The target is a KTSC domain-containing protein from Pseudomonadota.

Target sequence: MATRFQDTFISREHRFSLGIDHRTDRYYLSTPVSGVNRAMEWEAYFTITEGQFQVFHANPACADAFTEDCRMGRNEHLLVHPS

Starting minibinder sequence: SYYNNGGLLPSRETMRRFLRFFRRLMRELERSGGDRRILKRIARELVEFFERHGKPRQAALARELEKNADSPEVYEELRELLMDLIQFFEVRLQ

Modelled complex:
Amino acid sequence: MATRFQDTFISREHRFSLGIDHRTDRYYLSTPVSGVNRAMEWEAYFTITEGQFQVFHANPACADAFTEDCRMGRNEHLLVHPS
Amino acid sequence: SYYNNGGLLPSRETMRRFLRFFRRLMRELERSGGDRRILKRIARELVEFFERHGKPRQAALARELEKNADSPEVYEELRELLMDLIQFFEVRLQ
């Protein structure tokens, strides 16, 4: 059975994964998100473009601004909900 | 995902249910007048929530608040914890 989210790249240093959402055939970035005081972390998935996928894969530091926006709730329009 | 040892961000319906839960606890806290029995119960409910949802670090924090509910800092610490939880899910549901 194929899983919905398939990681194809993992950056431990920059705390994100890249992959393919097999339900929609779109690329994603996933990263732990938490509140301001870090009371709780959940892994969240955000739709990204193919260009973002390629850039973040080639240079993980380029994802830092995007992942910060994810943590701060500024990329909610891109948020992929499970189910 | 490689990072998903603690769980995926839940569905919108589940997040709304969590928000209702945390908002109820916040109201009970605000009406508590600092009553240590009420503070202890609120902390216990948070422990159970965090354990159920695979958040052992947060469960340990809530357990310390439950244990130390007689301490004068616990009211404000519970308030800050609930505020962060409420804000986190409110942002996700906007």

Every verdict on binding rests on a computed assessment of a predicted structure, so neither structures nor outcomes are measured.

Q: What does N4Y/L9Y/V91Y do to the starting binder?

A: It ranks worse and is set aside. Originally, binder L9 lies in a loop against target W42, A44 and L79, while binder N4 grazes target E43 and binder V91 meets target G73. The variant cannot be placed reliably on the target. Tyrosine may be too bulky at position 9, but the three effects cannot be separated.

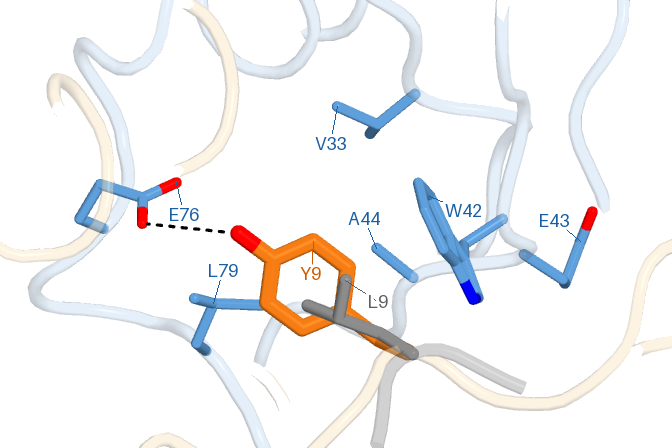
L9Y, with the old side chain gray, the new one orange, and target residues including W42, A44 and L79 blue. The close-ups each come from a single predicted structure, whose polar contacts are dashed; the discussion ignores those that don't recur across predictions.

Q: How does R12K, in the binder's first helix, fare?

A: It is predicted to be tolerated, but brings no gain and is not kept. Lysine rests against target H81 as arginine does, suggesting that either long, positive side chain can supply this contact.

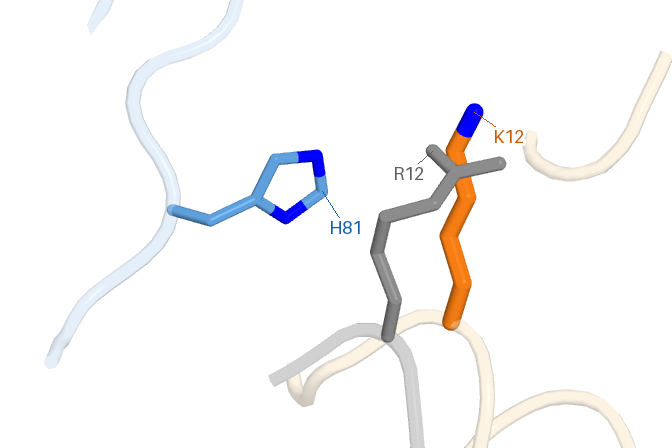
R12K beside target H81.

Q: What about Y3N, in the binder's N-terminal loop?

A: The ranking is about the same, so the starting design remains the running best. The smaller asparagine keeps contact with target E43 but gives up target R15 and P32. Neighbouring binder Y2 picks up target R15, F16 and S17, which may offset the loss.

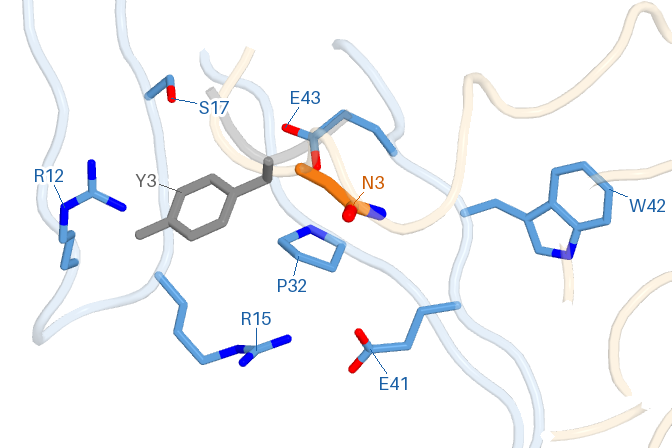
Y3N with target residues including R15, P32 and E43.

Q: What happens with K55R/L81P/V91T?

A: This combination ranks far better and becomes the running best. Binder R55, in a loop, keeps the lysine's contacts with target M40 and W42 and its hydrogen bond to the target E41 backbone. In binder helix 4, P81 only brushes the target, as the leucine did, and T91 touches target G73 more lightly than the valine did. These contacts do not explain the gain, and no single substitution can take the credit.

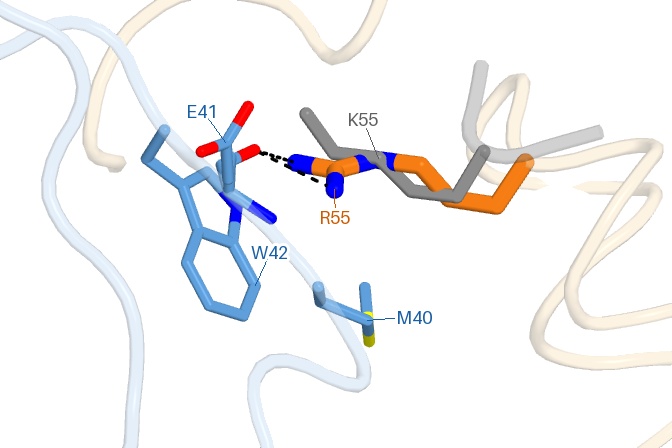
K55R with target M40, E41 and W42.

Q: What is the effect of R92Y, near the end of binder helix 4?

A: It is predicted to improve binding and is carried forward. The arginine contacts target V33, hydrogen-bonds to the target C70 backbone and forms a salt bridge with target E76. Tyrosine instead lies against target G73, where the lack of a side chain can let a ring approach closely. Binder R12 takes over the bridge to target E76, and binder T91 gains target M72, so the benefit may come from this wider rearrangement.

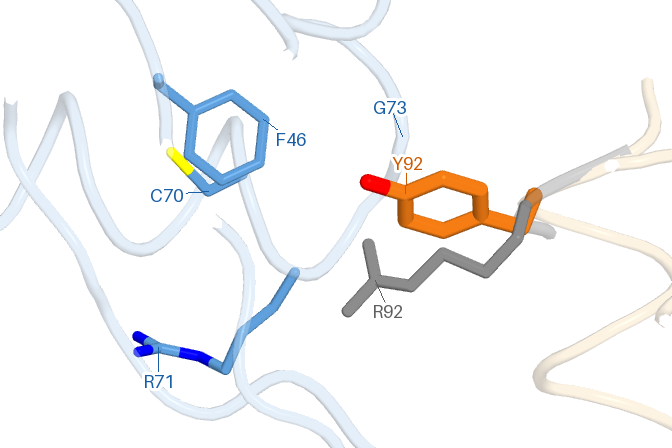
R92Y near target C70, R71 and G73, with the old binder laid onto the new pose.

Q: How does the binder respond to L8N?

A: It ranks far worse, and leucine stays. In the N-terminal loop, binder L8 rests against target E43, Y45 and P82, all of which asparagine only skims. A small polar amide is probably a poor match for the tyrosine and proline rings.

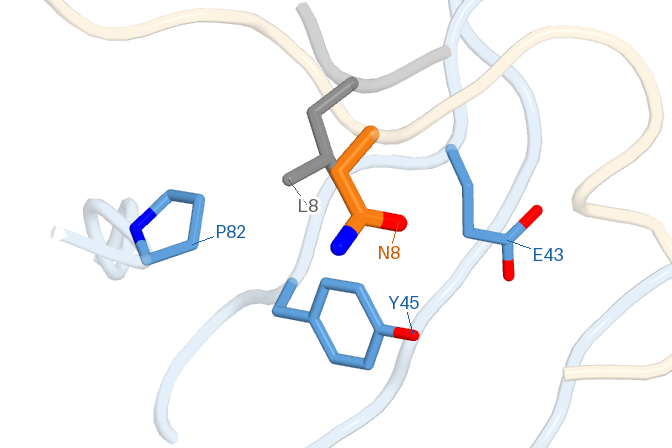
L8N with target E43, Y45 and P82.

Q: What comes of F88H, in binder helix 4?

A: The substitution is predicted to be severely damaging and is dropped. Phenylalanine covers target V33, S34, G35 and W42, whereas the histidine variant has no dependable bound arrangement. A smaller, more polar ring seems insufficient for this largely nonpolar patch.

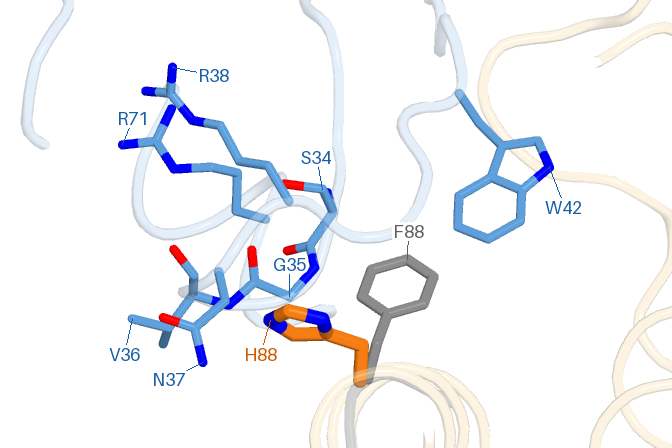
F88H near target S34, G35 and W42, with the variant laid onto the earlier design's pose.

Q: And F89L, one position along?

A: It is predicted to be advantageous and joins the running best. Binder F89 touches target W42, while leucine makes no consistent target contact. The contacts alone do not explain the gain, though a smaller side chain might let its neighbours settle more comfortably around the tryptophan.

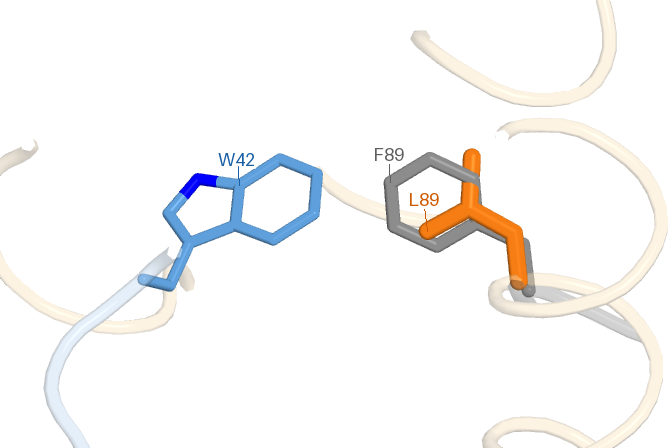
F89L beside target W42.

Q: Where does P10I/F50L/E80D rank?

A: It ranks far worse, and none of the three is kept. In the running best, binder P10 meets target W42, binder F50 in helix 2 meets target M40, and binder E80 in helix 4 grazes target N37. No reliable complex is predicted for the variant. Losing proline's rigidity or phenylalanine's ring could matter, but this trial cannot assign blame.

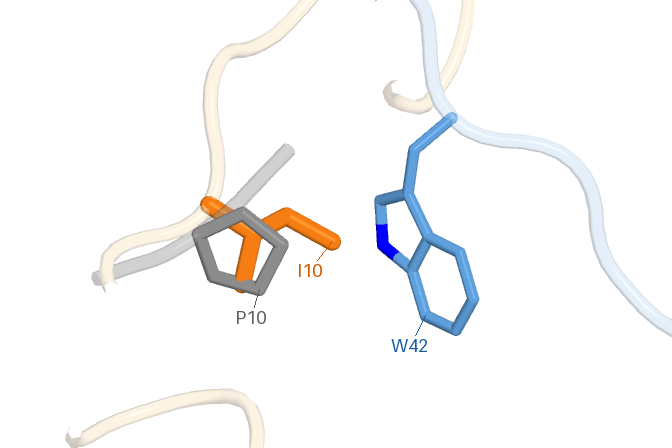
P10I beside target W42, with the variant laid onto the earlier design's pose.

Q: What does D84T do in binder helix 4?

A: It is predicted to impair binding greatly, so aspartate stays. Binder D84 hydrogen-bonds to the backbone of target V36, N37, R38 and A39; with threonine, the binder's placement becomes uncertain. A carboxylate can gather several backbone NH groups in a loop, a job that a neutral hydroxyl probably cannot take over.

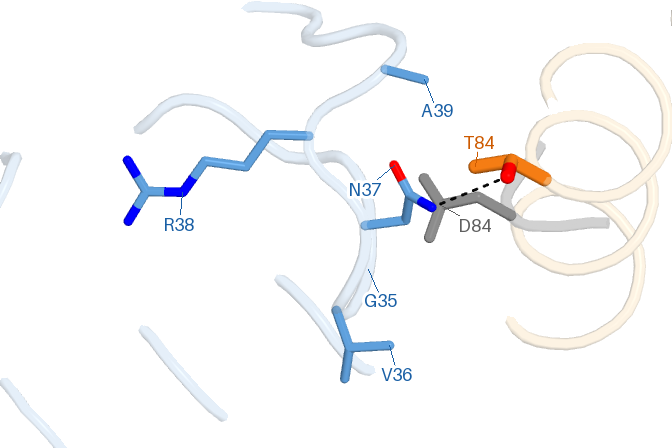
D84T with the target loop from G35 to A39.

Q: How does L9R compare with the running best?

A: It ranks far worse and is discarded. Binder L9 nestles among target W42, A44 and L79 while its backbone pairs with that of target E43. The arginine variant yields no trustworthy complex, plausibly because a long, charged side chain is costly to bury in this hydrophobic site.

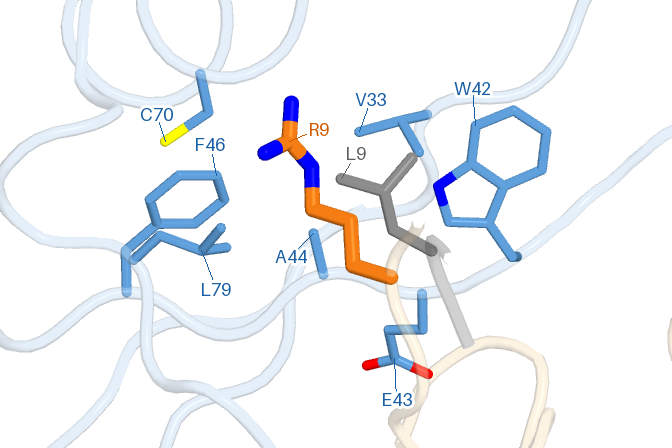
L9R among target residues including W42, A44 and L79.

Q: What does F50L do on its own?

A: It is predicted to be strongly damaging and is not adopted. Leucine still reaches target M40 from helix 2, but binder D84 loses its hydrogen bonds to the backbone of target R38 and A39. The aromatic ring may help hold this target loop in position. This substitution alone could account for the result of P10I/F50L/E80D, although the other two are not thereby shown to be harmless.

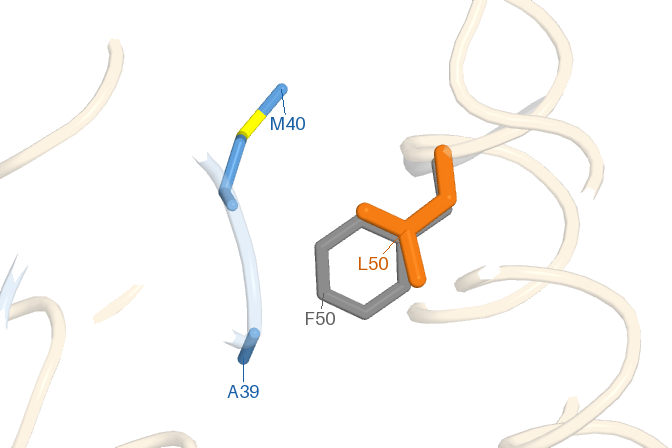
F50L with target A39 and M40.

Q: What follows from R55Q?

A: The design ranks far worse, and arginine is retained. Binder R55 lies along target M40 and hydrogen-bonds to the target E41 backbone. Glutamine instead contacts target W42 and E43, bonding to the latter's backbone, and the binder sits differently. Since lysine and arginine both reach target E41, length and positive charge may matter beside this acidic stretch.

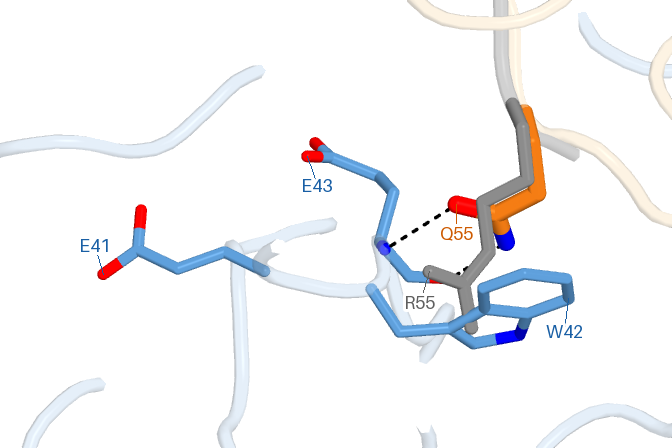
R55Q with target E41, W42 and E43, the old binder laid onto the new pose.

Q: How does F50Y fare?

A: It is predicted to be tolerated, leaving the running best unchanged. Tyrosine maintains the contact with target M40. Set beside F50L, this suggests that the methionine favors an aromatic partner, with room for an added hydroxyl.

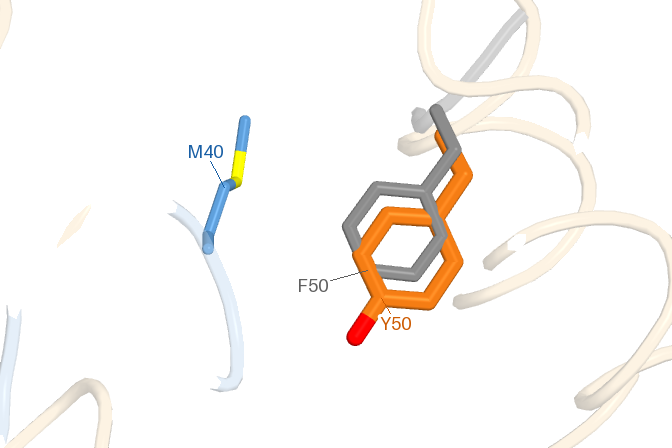
F50Y beside target M40.

Q: What is the result of P81K/F88L/L89F, all in binder helix 4?

A: Together they are predicted to impair binding sharply, and are set aside. Binder K81, like the proline, only brushes target A39. Binder L88 loses the phenylalanine's contact with target G35, and binder F89 regains target W42. The salt bridge from binder R12 to target E76 also disappears. Undoing the favorable F89L may contribute, but the effects are entangled.

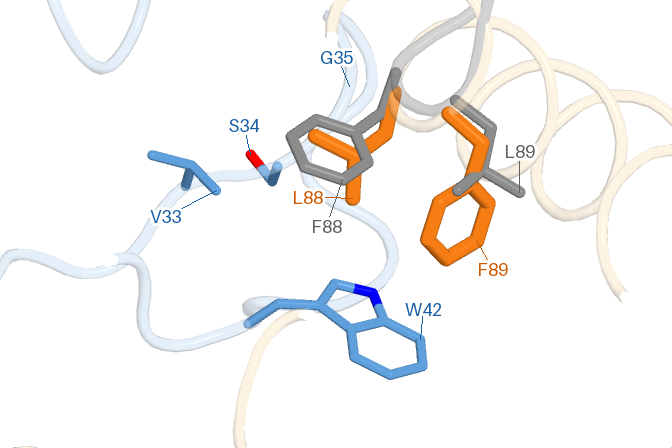
F88L and L89F with target V33, S34, G35 and W42, the old binder laid onto the new pose.

Q: What happens with Y92R?

A: It ranks far worse, so tyrosine stays. Arginine trades target G73 for contact with target V33, hydrogen bonds to the backbone of target C70 and R71, and a salt bridge with target E76. Meanwhile binder R12 loses that bridge, binder T91 loses target M72, and binder D84 loses its bond to target R38. As R92Y also suggests, richer contacts at one position may come at the expense of others.

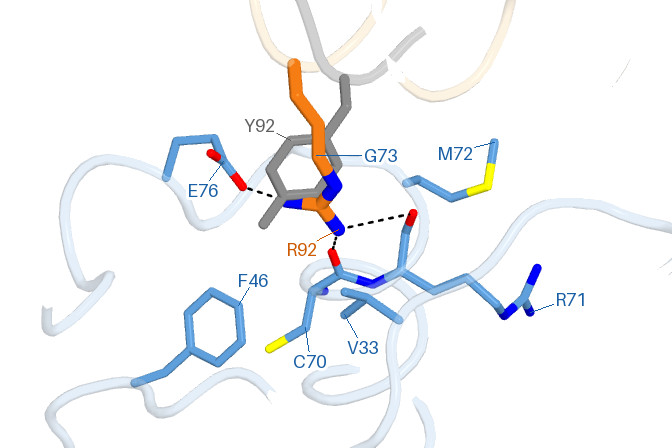
Y92R with target residues including C70, R71, G73 and E76.

Q: What does L9D do?

A: It is predicted to be highly damaging and is rejected. Leucine's fit against target W42, A44 and L79 gives way to a complex that cannot be modelled with confidence. With both charges faring badly, the likely requirement is a nonpolar side chain.

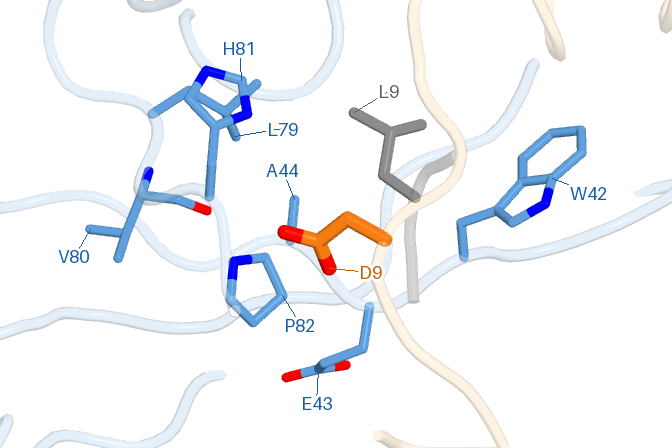
L9D near target W42, A44 and L79, with the variant laid onto the earlier design's pose.

Q: How does L8P rank?

A: It ranks worse and is not kept. Proline preserves the leucine's contact with target P82 but loses target Y45. The links from binder R12 to target E76 and from binder T91 to target M72 also go. Proline may lack the necessary reach, or may constrain the loop unfavorably.

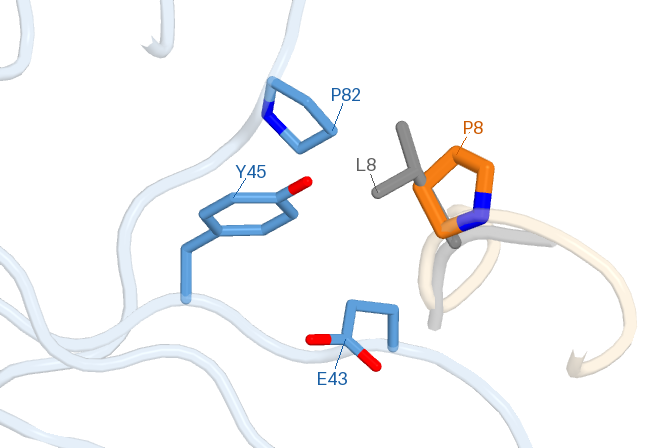
L8P with target E43, Y45 and P82.

Q: What is the effect of F88L alone?

A: It is predicted to impair binding severely, and phenylalanine stays. Leucine holds on to target S34 and W42 but not V33 or G35, and binder Y92 shifts away from target G73. Together with F88H, this suggests that the site needs a ring that is both broad and nonpolar.

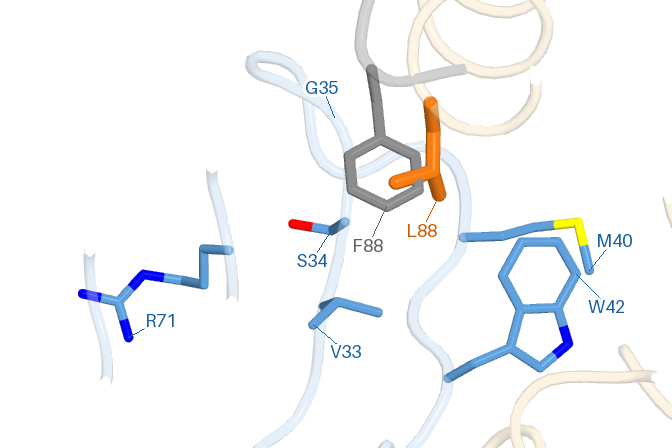
F88L with target residues including V33, S34, G35 and W42.

The best design overall carries K55R/L81P/F89L/V91T/R92Y and ranks far better than the start, with a confidently predicted interface.

Its sequence: SYYNNGGLLPSRETMRRFLRFFRRLMRELERSGGDRRILKRIARELVEFFERHGRPRQAALARELEKNADSPEVYEELREPLMDLIQFLETYLQ

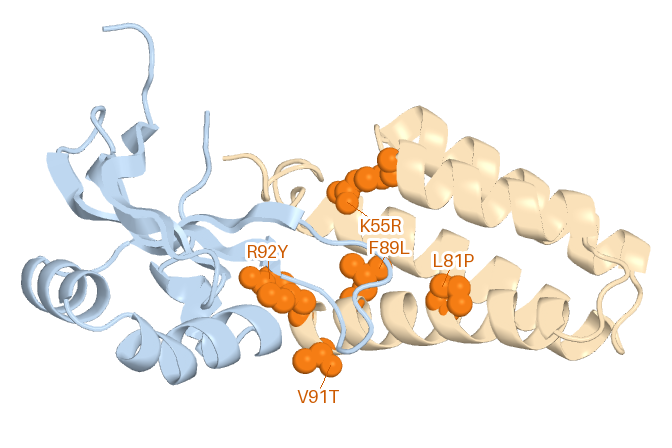
The whole final complex, with the target pale blue, the binder pale orange, and side chains that differ from the start as orange spheres.

The predictions favor a binder that surrounds target M40 and W42 with nonpolar side chains while hydrogen-bonding to the nearby backbone. In the binder's N-terminal loop, G7 and L9 pair with the backbone of target E43, and leucine is preferred at both positions 8 and 9, the first against target Y45 and P82 and the second against target W42, A44 and L79. Binder position 88 favors phenylalanine over target V33 to G35 and W42, while position 50 accepts phenylalanine or tyrosine against target M40.

Among polar contacts, the predictions favor aspartate at binder position 84 for the target backbone from V36 to A39, and a long, positive side chain at 55 for the backbone of target E41. Tyrosine is preferred to arginine at binder position 92, apparently leaving target E76 to binder R12, and leucine is preferred to phenylalanine at 89. Binder R55, P81 and T91 arrive together, so their shares of that gain are unknown.

On the same computed evidence, the things to avoid in the binder are a charge at position 9, asparagine or proline at 8, leucine at 50, glutamine at 55, threonine at 84, and histidine or leucine at 88.